Tuning a nanobody against an MmcQ/YjbR family protein

The target, an MmcQ/YjbR family DNA-binding protein from Litorimonas cladophorae: MQLLYVVSMDTKLTKIALAFPGTYMTEQWGGAHVFKVGTQTHFKMFAILRPGANRLTVKAPNAEIRAMLFEVGVAEAHSHMPRGNWMVLLLDKLDIDDVSERMRASYDLVLRGLPKRVQATLL

The starting nanobody: QVQLQESGGGLVQAGGSLRLSCAASGNISSFLFIGWYRQAPGKEREFVAGILGRLKLYADSVKGRFTISRDNAKNTVYLQMNSLKPEDTAVYYCAAEINYDTPSYWGQGTQVTVSS

Modelled complex:
């Protein structure tokens, strides 16, 4: 495959994710970019991006919406994350704005699950 | 606490069109999800079309034939159904999810019957 110079979807999503308050990235699981919200001692992941895979893992709002997104073919189950309503968005089926909205929804849901005192420090 | 009222169902010949309406008692611009499911006799309820944030989603069986839209000022969601087929015959339900912590709300359904 010949790589053309274009601002990639991965690069755009990384910038969007890191702009969310209290967000940082770690590299885990053999090169996956894991986006986390919180502090070093109280954090939760909200998105996982494996560079070049054309996939973004995010938390669905609930099991019903997760199942609907599978049915319509824009998301699939993660082979290693059976709990927590995680889903893998198919980046060739969605535009950047659609993916960004799903990522923001995942961030908001995860942020609400942090201790309230931690949430206050991330304003 | 949210009520959903469907209307616009009826009998139509194959190839015809119908427009379903779902009037909501709440502010639909703030809903997590609002959309349409259908259930034919002896079958399980299936997703038809929905609005999830800015996404408009369609089941494969209706893509290109059905169009979902909303009018926030009227708190109403529409399903424009074109090129109807006998297999579209079902009771059509409006469904909504307000936020992460509330159960789904469902209308009572409206019958759509497509004759050949």
């Amino acid at each position: 495959m010949q790589l053309l110079y274009v601002v990639s979807m991965d690069t755009k999503l990384t910038k969007i994710a890191l702009a969310f308050p209290g967000t940082y990235m770690t590299e885990q699981w053999g090169g996956a970019h894991v986006f986390k919200v919180g502090t070093q001692t109280h954090f939760k992941m909200f998105a996982i991006l494996r560079p070049g895979a054309n996939r973004l893992t995010v938390k669905a709002p609930n099991a019903e919406i997760r199942a609907m997104l599978f049915e319509v073919g824009v998301a699939e189950a993660h082979s290693h994350m059976p709990r927590g309503n995680w889903m893998v968005l198919l980046l060739d089926k969605l535009d950047i704005d659609d993916v960004s909205e799903r990522m923001r929804a995942s961030y908001d849901l995860v942020l609400r699950g942090l201790p309230k005192r931690v949430q206050a420090t991330l304003l | 606490q949210v009520q959903l009222q469907e209307s616009g169902g009826g009998l139509v010949q194959a190839g015809g069109s119908l427009r379903l309406s779902c009037a909501a008692s709440g502010n639909i611009s703030s809903f997590l999800f609002i959309g349409w499911y259908r259930q034919a006799p002896g079958k399980e309820r299936e997703f038809v079309a929905g609005i999830l944030g800015r996404l408009k989603l369609y089941a494969d069986s209706v893509k290109g034939r059905f169009t979902i839209s909303r009018d926030n000022a009227k708190n109403t969601v529409y399903l424009q159904m074109n090129s109807l087929k006998p297999e579209d015959t079902a009771v059509y339900y409006c469904a909504a999810e307000i936020n992460y912590d509330t159960p789904s709300y469902w209308g009572q359904g409206t019958q759509v019957t497509v004759s050949s």

The site on the target combines a hydrophobic helical patch (Ile65, Met68, Leu69, Val72), an acidic cluster (Asp95, Asp97, Asp98, Glu101) beside Arg102, and a mixed region holding Pro61, Asn62, Glu64, Leu109 and Arg112. The nanobody covers the patch with nonpolar side chains, reaches the acids with CDR2 and meets the mixed region mainly with CDR3.

All structures here are computed, so read every effect on binding as a prediction, not a measurement. Residues are numbered sequentially along each chain, without an antibody numbering scheme. Swaps are always in the nanobody, and each variant is compared with the parent, the best design so far.

The first swap, Tyr58Phe, removes the hydroxyl from a CDR2 residue that only grazes the target's Val72. The variant comes out level in the prediction, and the parent stays. Phe58 is just as peripheral, so the hydroxyl seems to matter little, although the nanobody's Tyr100 gains a hydrogen bond to the backbone of target Ala105.

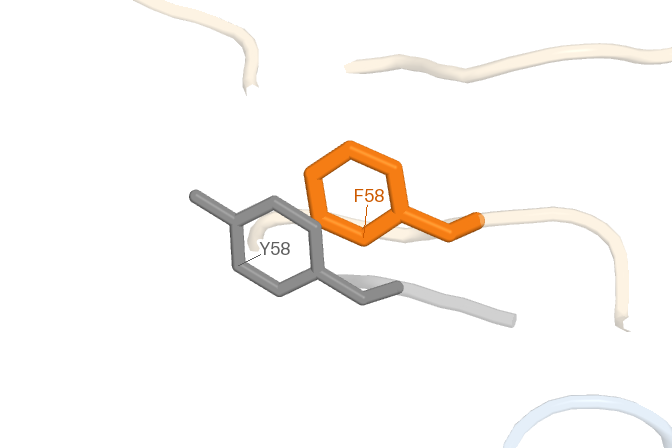
Tyr58Phe, with the old side chain in gray and the new in orange; target residues, blue in these close-ups, are too distant to appear here. Dashes in these pictures mark polar contacts in a single prediction; some don't hold up in repeat predictions, and the text doesn't count them.

Leu52Asp and Tyr100Trp come together. Leu52 in CDR2 rests against the target's Ile65, Leu69 and Arg102, while Tyr100 in CDR3 lies on its Pro61, Leu109 and Arg112. The pair comes out far behind in the prediction, with no reliable placement on the target. Burying a carboxylate against hydrophobic residues could be costly, as could the larger ring, but the effects cannot be separated.

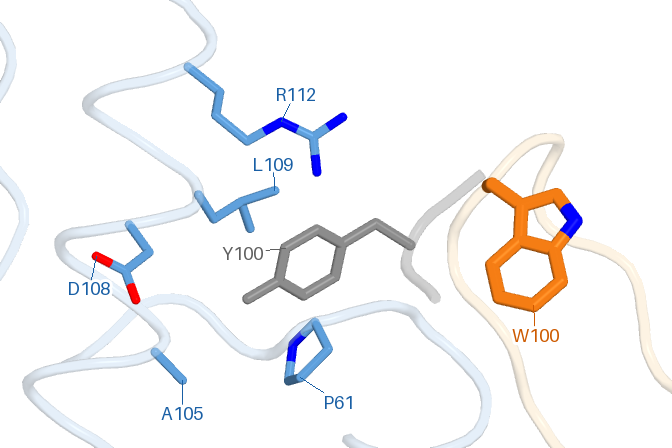
Tyr100Trp, overlaid on the parent's pose, near target Pro61, Leu109 and Arg112.

Leu55Phe enlarges a CDR2 side chain that touches the target's Asp98. In the prediction this falls far behind. The modeled complex is too uncertain to read contacts from, but the space may be too tight for a rigid ring.

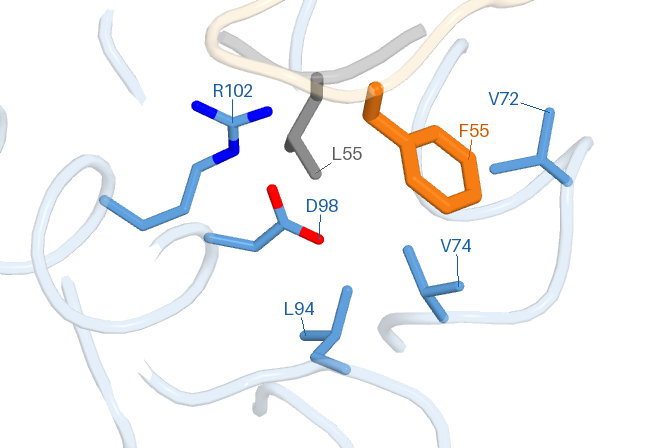
Leu55Phe among target Val72, Val74, Leu94, Asp98 and Arg102.

Tyr100Leu replaces the ring lying on target Pro61, Leu109 and Arg112, while Asp101Asn neutralizes the residue that forms a salt bridge with that arginine. Together they finish far behind in the prediction, without a dependable pose. The lost charge, the leucine or both may be responsible.

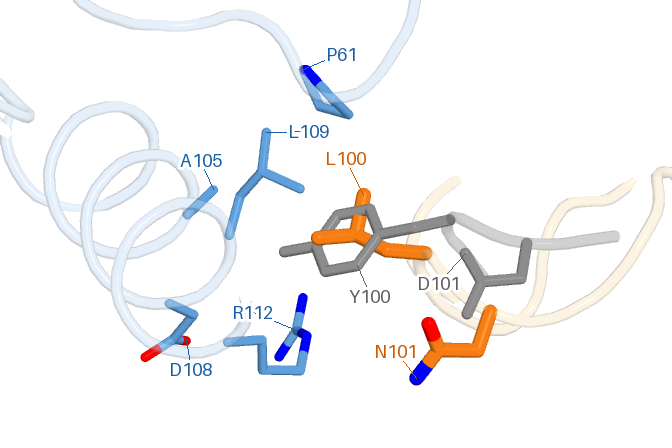
Tyr100Leu and Asp101Asn near target Pro61, Leu109 and Arg112.

Tyr100Ser trades the same ring, with its contacts to target Pro61, Leu109 and Arg112, for a small polar side chain. It comes out far ahead in the prediction and becomes the parent. Ser100 keeps the contact with Pro61, and subsequent models of this design also show a hydrogen bond to Arg112. Covering less surface can evidently help, perhaps because serine lets the loop settle without crowding.

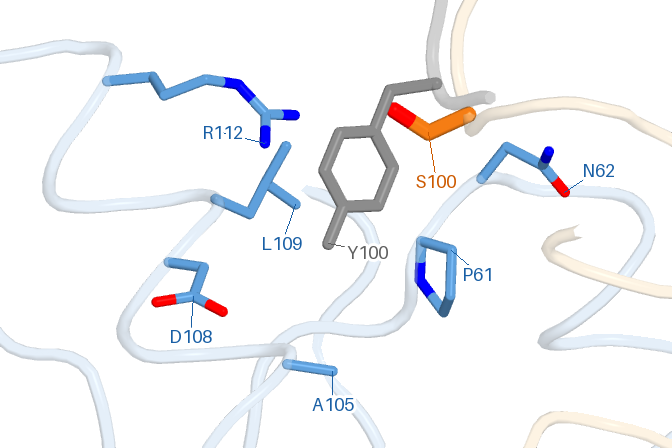
Tyr100Ser beside target Pro61, Asn62, Leu109 and Arg112.

Leu52Tyr is paired with Arg54His. Leu52 touches target Ile65, Leu69 and Arg102. Arg54, also in CDR2, forms salt bridges with the target's Asp95 and Asp98, lies against its Asp97 and Glu101, and makes a backbone hydrogen bond with Glu101. The prediction puts this variant far behind. Tyr52 adds contact with Pro61 and a hydrogen bond to Arg102, while His54 hydrogen-bonds to Glu101 but forms no salt bridge. Lost charge pairing is a plausible cause, though the tyrosine may contribute.

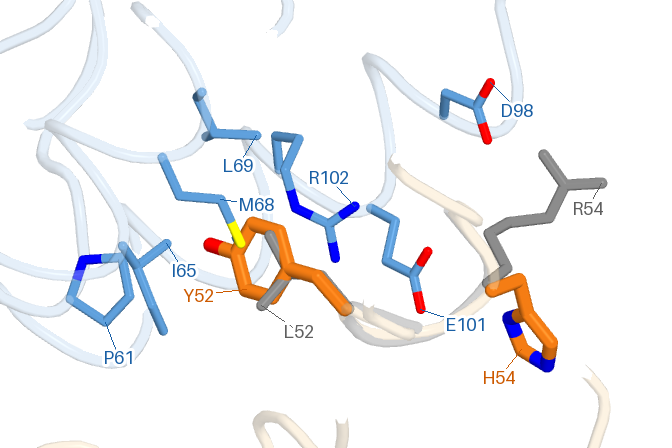
Leu52Tyr and Arg54His with target Ile65, Leu69, Asp98, Glu101 and Arg102.

Leu57Val shortens a CDR2 residue resting on target Met68 and Leu69, and Ser104Thr adds a methyl to a CDR3 residue that brushes target Glu64. This variant comes out ahead in the prediction, and both swaps carry forward. Val57 touches Met68 and Val72, while Thr104 has no consistent partner in this model. Valine may fit the helix surface better, but neither swap is tested alone.

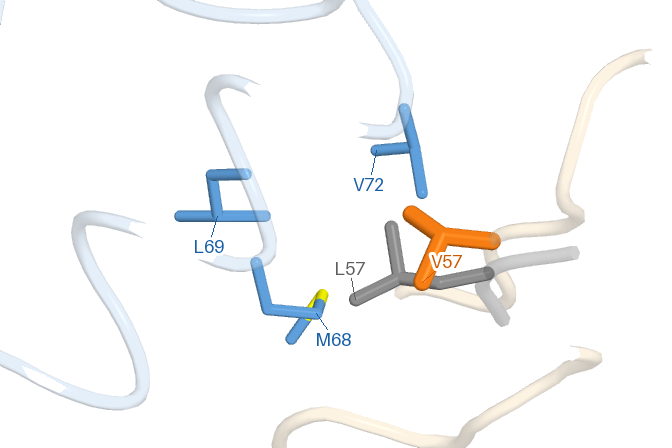
Leu57Val against target Met68, Leu69 and Val72.

Arg54Glu reverses the charge that pairs with the target's Asp95 and Asp98. It lands far behind in the prediction, and no trustworthy pose emerges. A carboxylate facing an acidic cluster would be expected to replace attraction with repulsion.

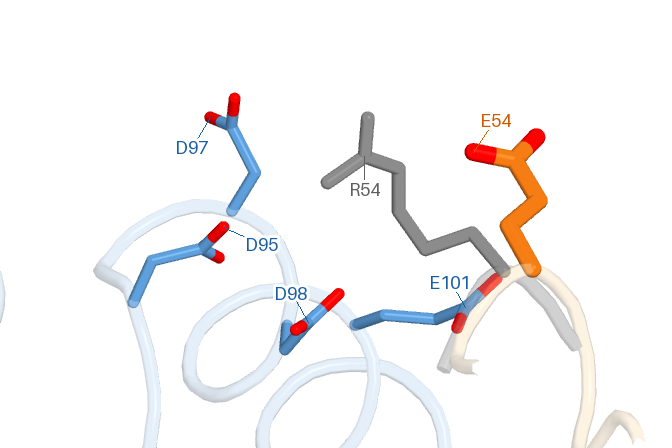
Arg54Glu, overlaid on the parent's pose, facing target Asp95, Asp97, Asp98 and Glu101.

Ser100Leu replaces the serine that touches target Pro61 and hydrogen-bonds to Arg112. The predicted result is far behind the parent. Leu100 touches both residues but cannot make that bond. The nanobody's Phe33 and Glu97 lose contact with target Ile65 as Leu32 gains it, and its Lys63 bonds to the backbone of target Val72. The added bulk seems to shift the whole interface.

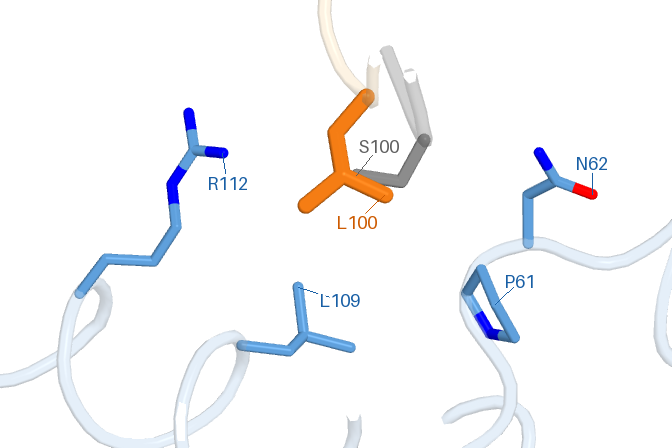
Ser100Leu near target Pro61, Asn62, Leu109 and Arg112.

Leu32Tyr alters a CDR1 residue resting on target Pro61, and Gly53His adds a side chain where CDR2 skims target Glu101 and Arg102. This combination comes out far behind in the prediction and cannot be placed with confidence. Either ring might crowd the target, and glycine may also permit a loop shape that histidine resists.

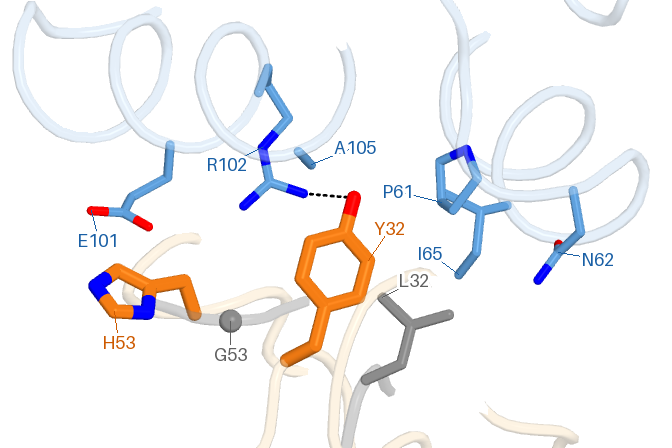
Leu32Tyr and Gly53His near target Pro61, Ile65, Glu101 and Arg102.

Ser100Tyr puts the original ring back in place of the serine that meets target Pro61 and Arg112. The prediction leaves it far behind. Tyr100 touches Pro61, Leu109 and Arg112 and bonds to the backbone of target Ala105, while the nanobody's Leu32 replaces Phe33 against target Ile65. Serine's advantage therefore persists alongside Val57 and Thr104, despite the ring's broader contact.

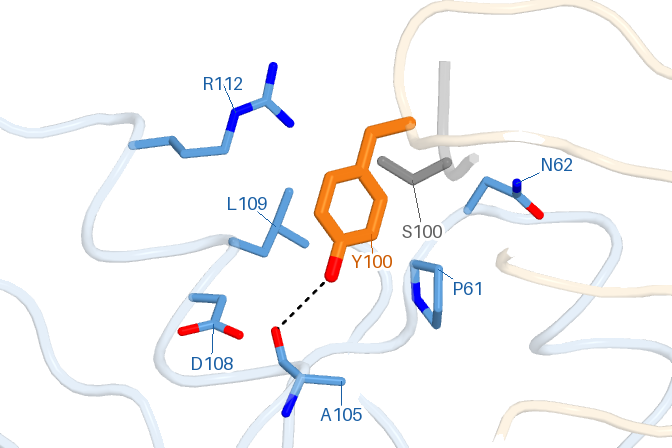
Ser100Tyr with target Pro61, Ala105, Leu109 and Arg112.

Gly53Lys accompanies Glu97Leu. Gly53 lies just within reach of target Glu101 and Arg102, and Glu97 in CDR3 hydrogen-bonds to target Asn62 and touches Ile65. The two come out far behind in the prediction, with the pose unresolved. Leucine's side chain cannot hydrogen-bond and lysine may not fit, so either could be the cause.

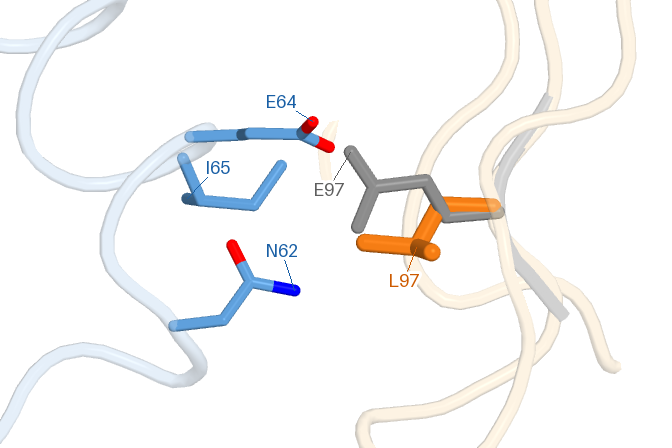
Glu97Leu, overlaid on the parent's pose, beside target Asn62, Glu64 and Ile65.

Asn99Ala trims a CDR3 residue in only marginal contact with target Asn62. It roughly ties in the prediction and is not kept. Ala99 has no lasting contact, and Leu32 again takes over from Phe33 at target Ile65. The nanobody's Ser100 and Asp101 also lose their hydrogen bond and salt bridge to target Arg112, which suggests those interactions are not decisive.

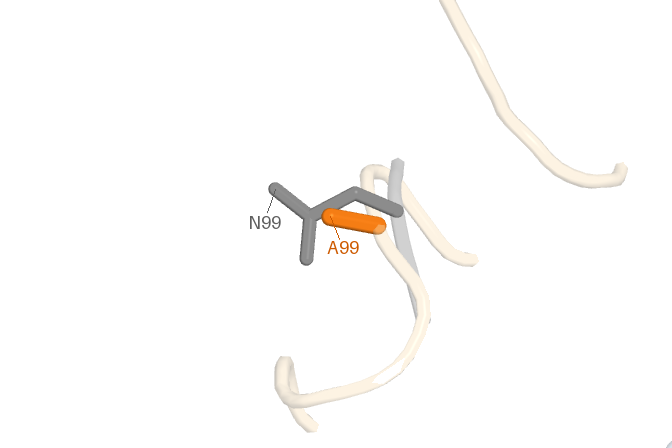
Asn99Ala, with no target residue near enough to draw.

Arg54Trp puts a large neutral ring in place of the arginine paired with target Asp95 and Asp98. Far behind in the prediction, this variant has no credible pose. Tryptophan brings no repelling charge, so the missing positive charge, the different shape or both likely account for the loss.

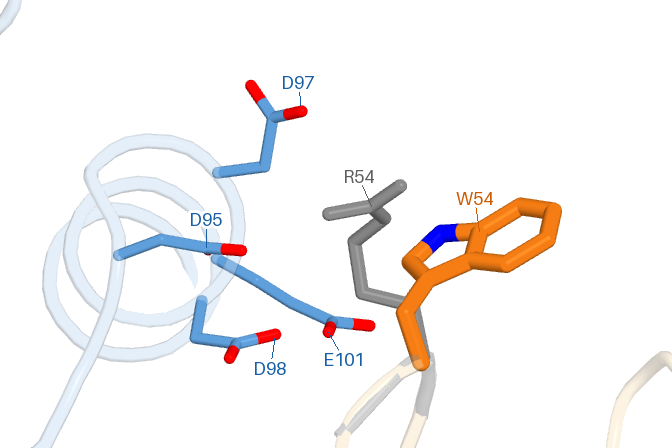
Arg54Trp by target Asp95, Asp97, Asp98 and Glu101.

Ser100His places a polar ring where serine touches target Pro61 and bonds to Arg112. It comes out behind in the prediction, though by less than leucine or tyrosine. His100 keeps both interactions and reaches target Leu109, but the nanobody's Phe33 and Glu97 slip off target Ile65 while Leu32 moves onto it. Polarity may soften the cost of extra bulk here.

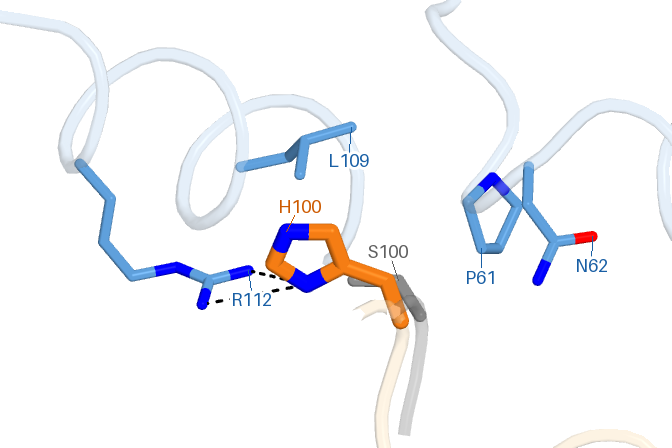
Ser100His near target Pro61, Asn62, Leu109 and Arg112.

Glu97Gln removes the charge from the residue that bonds to target Asn62 and touches Ile65. The prediction puts it ahead, making it the new parent. Gln97 keeps those contacts and adds a hydrogen bond to target Glu64. An amide can donate to that carboxylate, whereas glutamate would tend to repel it, which likely explains the gain.

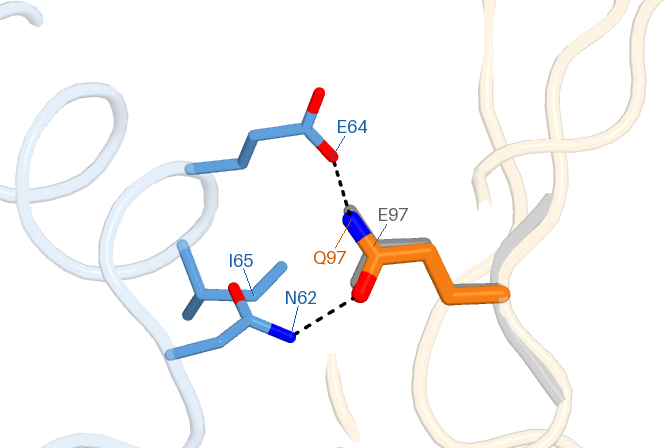
Glu97Gln with target Asn62, Glu64 and Ile65.

Leu52Ile moves the branch point of the side chain touching target Ile65, Leu69 and Arg102, and Tyr58Asp puts a charge at the fringe near target Val72. The variant trails far behind in the prediction. Ile52 exchanges Arg102 for target Met68, and Asp58 stays peripheral. The nanobody's Val57 loses Met68, and Leu32 gains Ile65 as Gln97 loses it. Disturbed packing may be the cause, but the aspartate cannot be excluded.

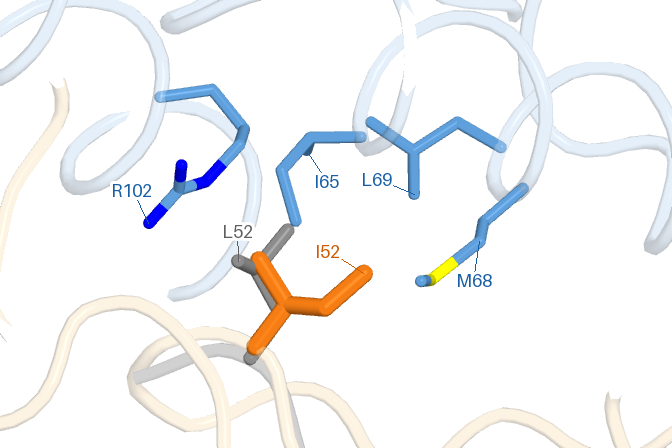
Leu52Ile among target Ile65, Met68, Leu69 and Arg102.

Leu52Ile is next combined with Arg54Ile, changing both the leucine on target Ile65, Leu69 and Arg102 and the arginine in the acidic cluster. This too comes out far behind in the prediction. Ile52 shifts toward Met68 as before, and Ile65 again loses the nanobody's Gln97 and gains Leu32. Ile54 still touches target Asp97 and Glu101 and keeps the backbone hydrogen bond, but the salt bridges vanish. Both swaps may contribute.

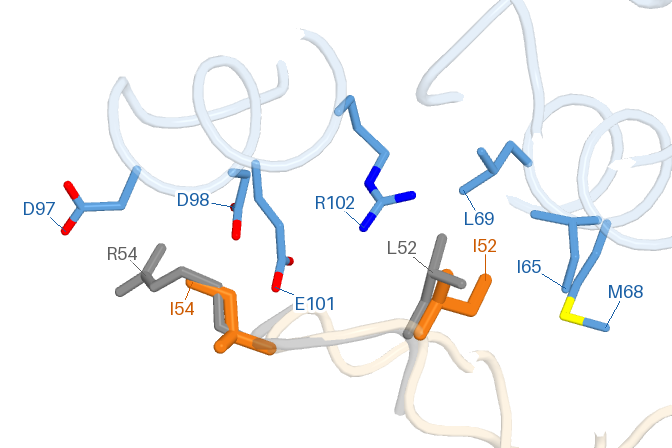
Arg54Ile and Leu52Ile with target Ile65, Met68, Leu69, Asp97, Asp98, Glu101 and Arg102.

Gln97Phe replaces the amide that bonds to target Asn62 and Glu64 and touches Ile65. In the prediction it ends up far behind. Phe97 lies against Glu64 and Ile65 without hydrogen bonding. The nanobody's Thr104 also loses a hydrogen bond it makes to Glu64 in the parent, and Arg54 loses packing against target Asp98. A nonpolar ring probably leaves this polar corner unsatisfied.

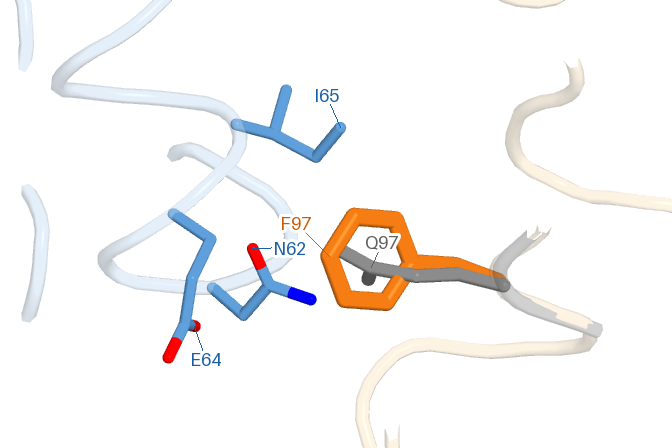
Gln97Phe beside target Asn62, Glu64 and Ile65.

The best design carries Leu57Val, Glu97Gln, Tyr100Ser and Ser104Thr. It comes out far ahead of the start in the prediction, with a confidently modeled interface.

Its sequence: QVQLQESGGGLVQAGGSLRLSCAASGNISSFLFIGWYRQAPGKEREFVAGILGRLKVYADSVKGRFTISRDNAKNTVYLQMNSLKPEDTAVYYCAAQINSDTPTYWGQGTQVTVSS

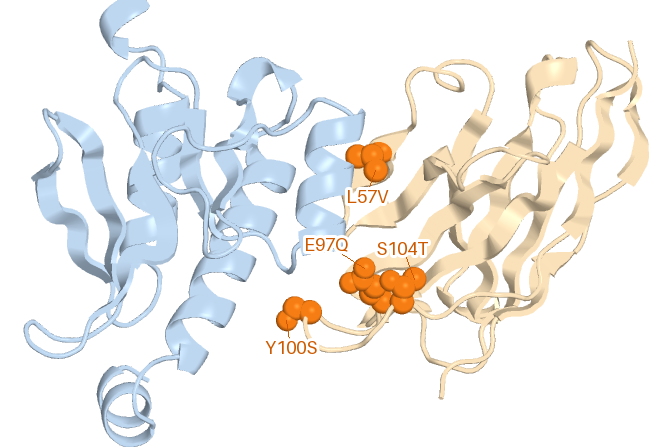
The final complex, target in pale blue and nanobody in pale orange, with side chains that differ from the start as orange spheres.

The predictions favor a binder that covers the target's Ile65, Met68, Leu69 and Val72 with nonpolar side chains, here Phe33, Phe47, Leu52 and Val57, flanked by Leu32 on target Pro61 and Leu55 on target Leu94 and Asp98. They favor arginine at binder position 54, paired with the target's Asp95 and Asp98. In CDR3 they favor a neutral amide at 97 for target Asn62 and Glu64, and a small polar residue at 100 beside target Pro61 and Arg112. The binder's Asp101 and Thr104 add polar contacts whose separate value is uncertain.

The predictions argue against an acid or a large ring at binder position 54, phenylalanine at 55 or 97, and bulk at 100. Every variant that changes Leu52 or Gly53 also falls far behind, though always with a second swap. Against this target, matching charge and hydrogen bonding with side chains of suitable size appears to count for more than covering extra surface.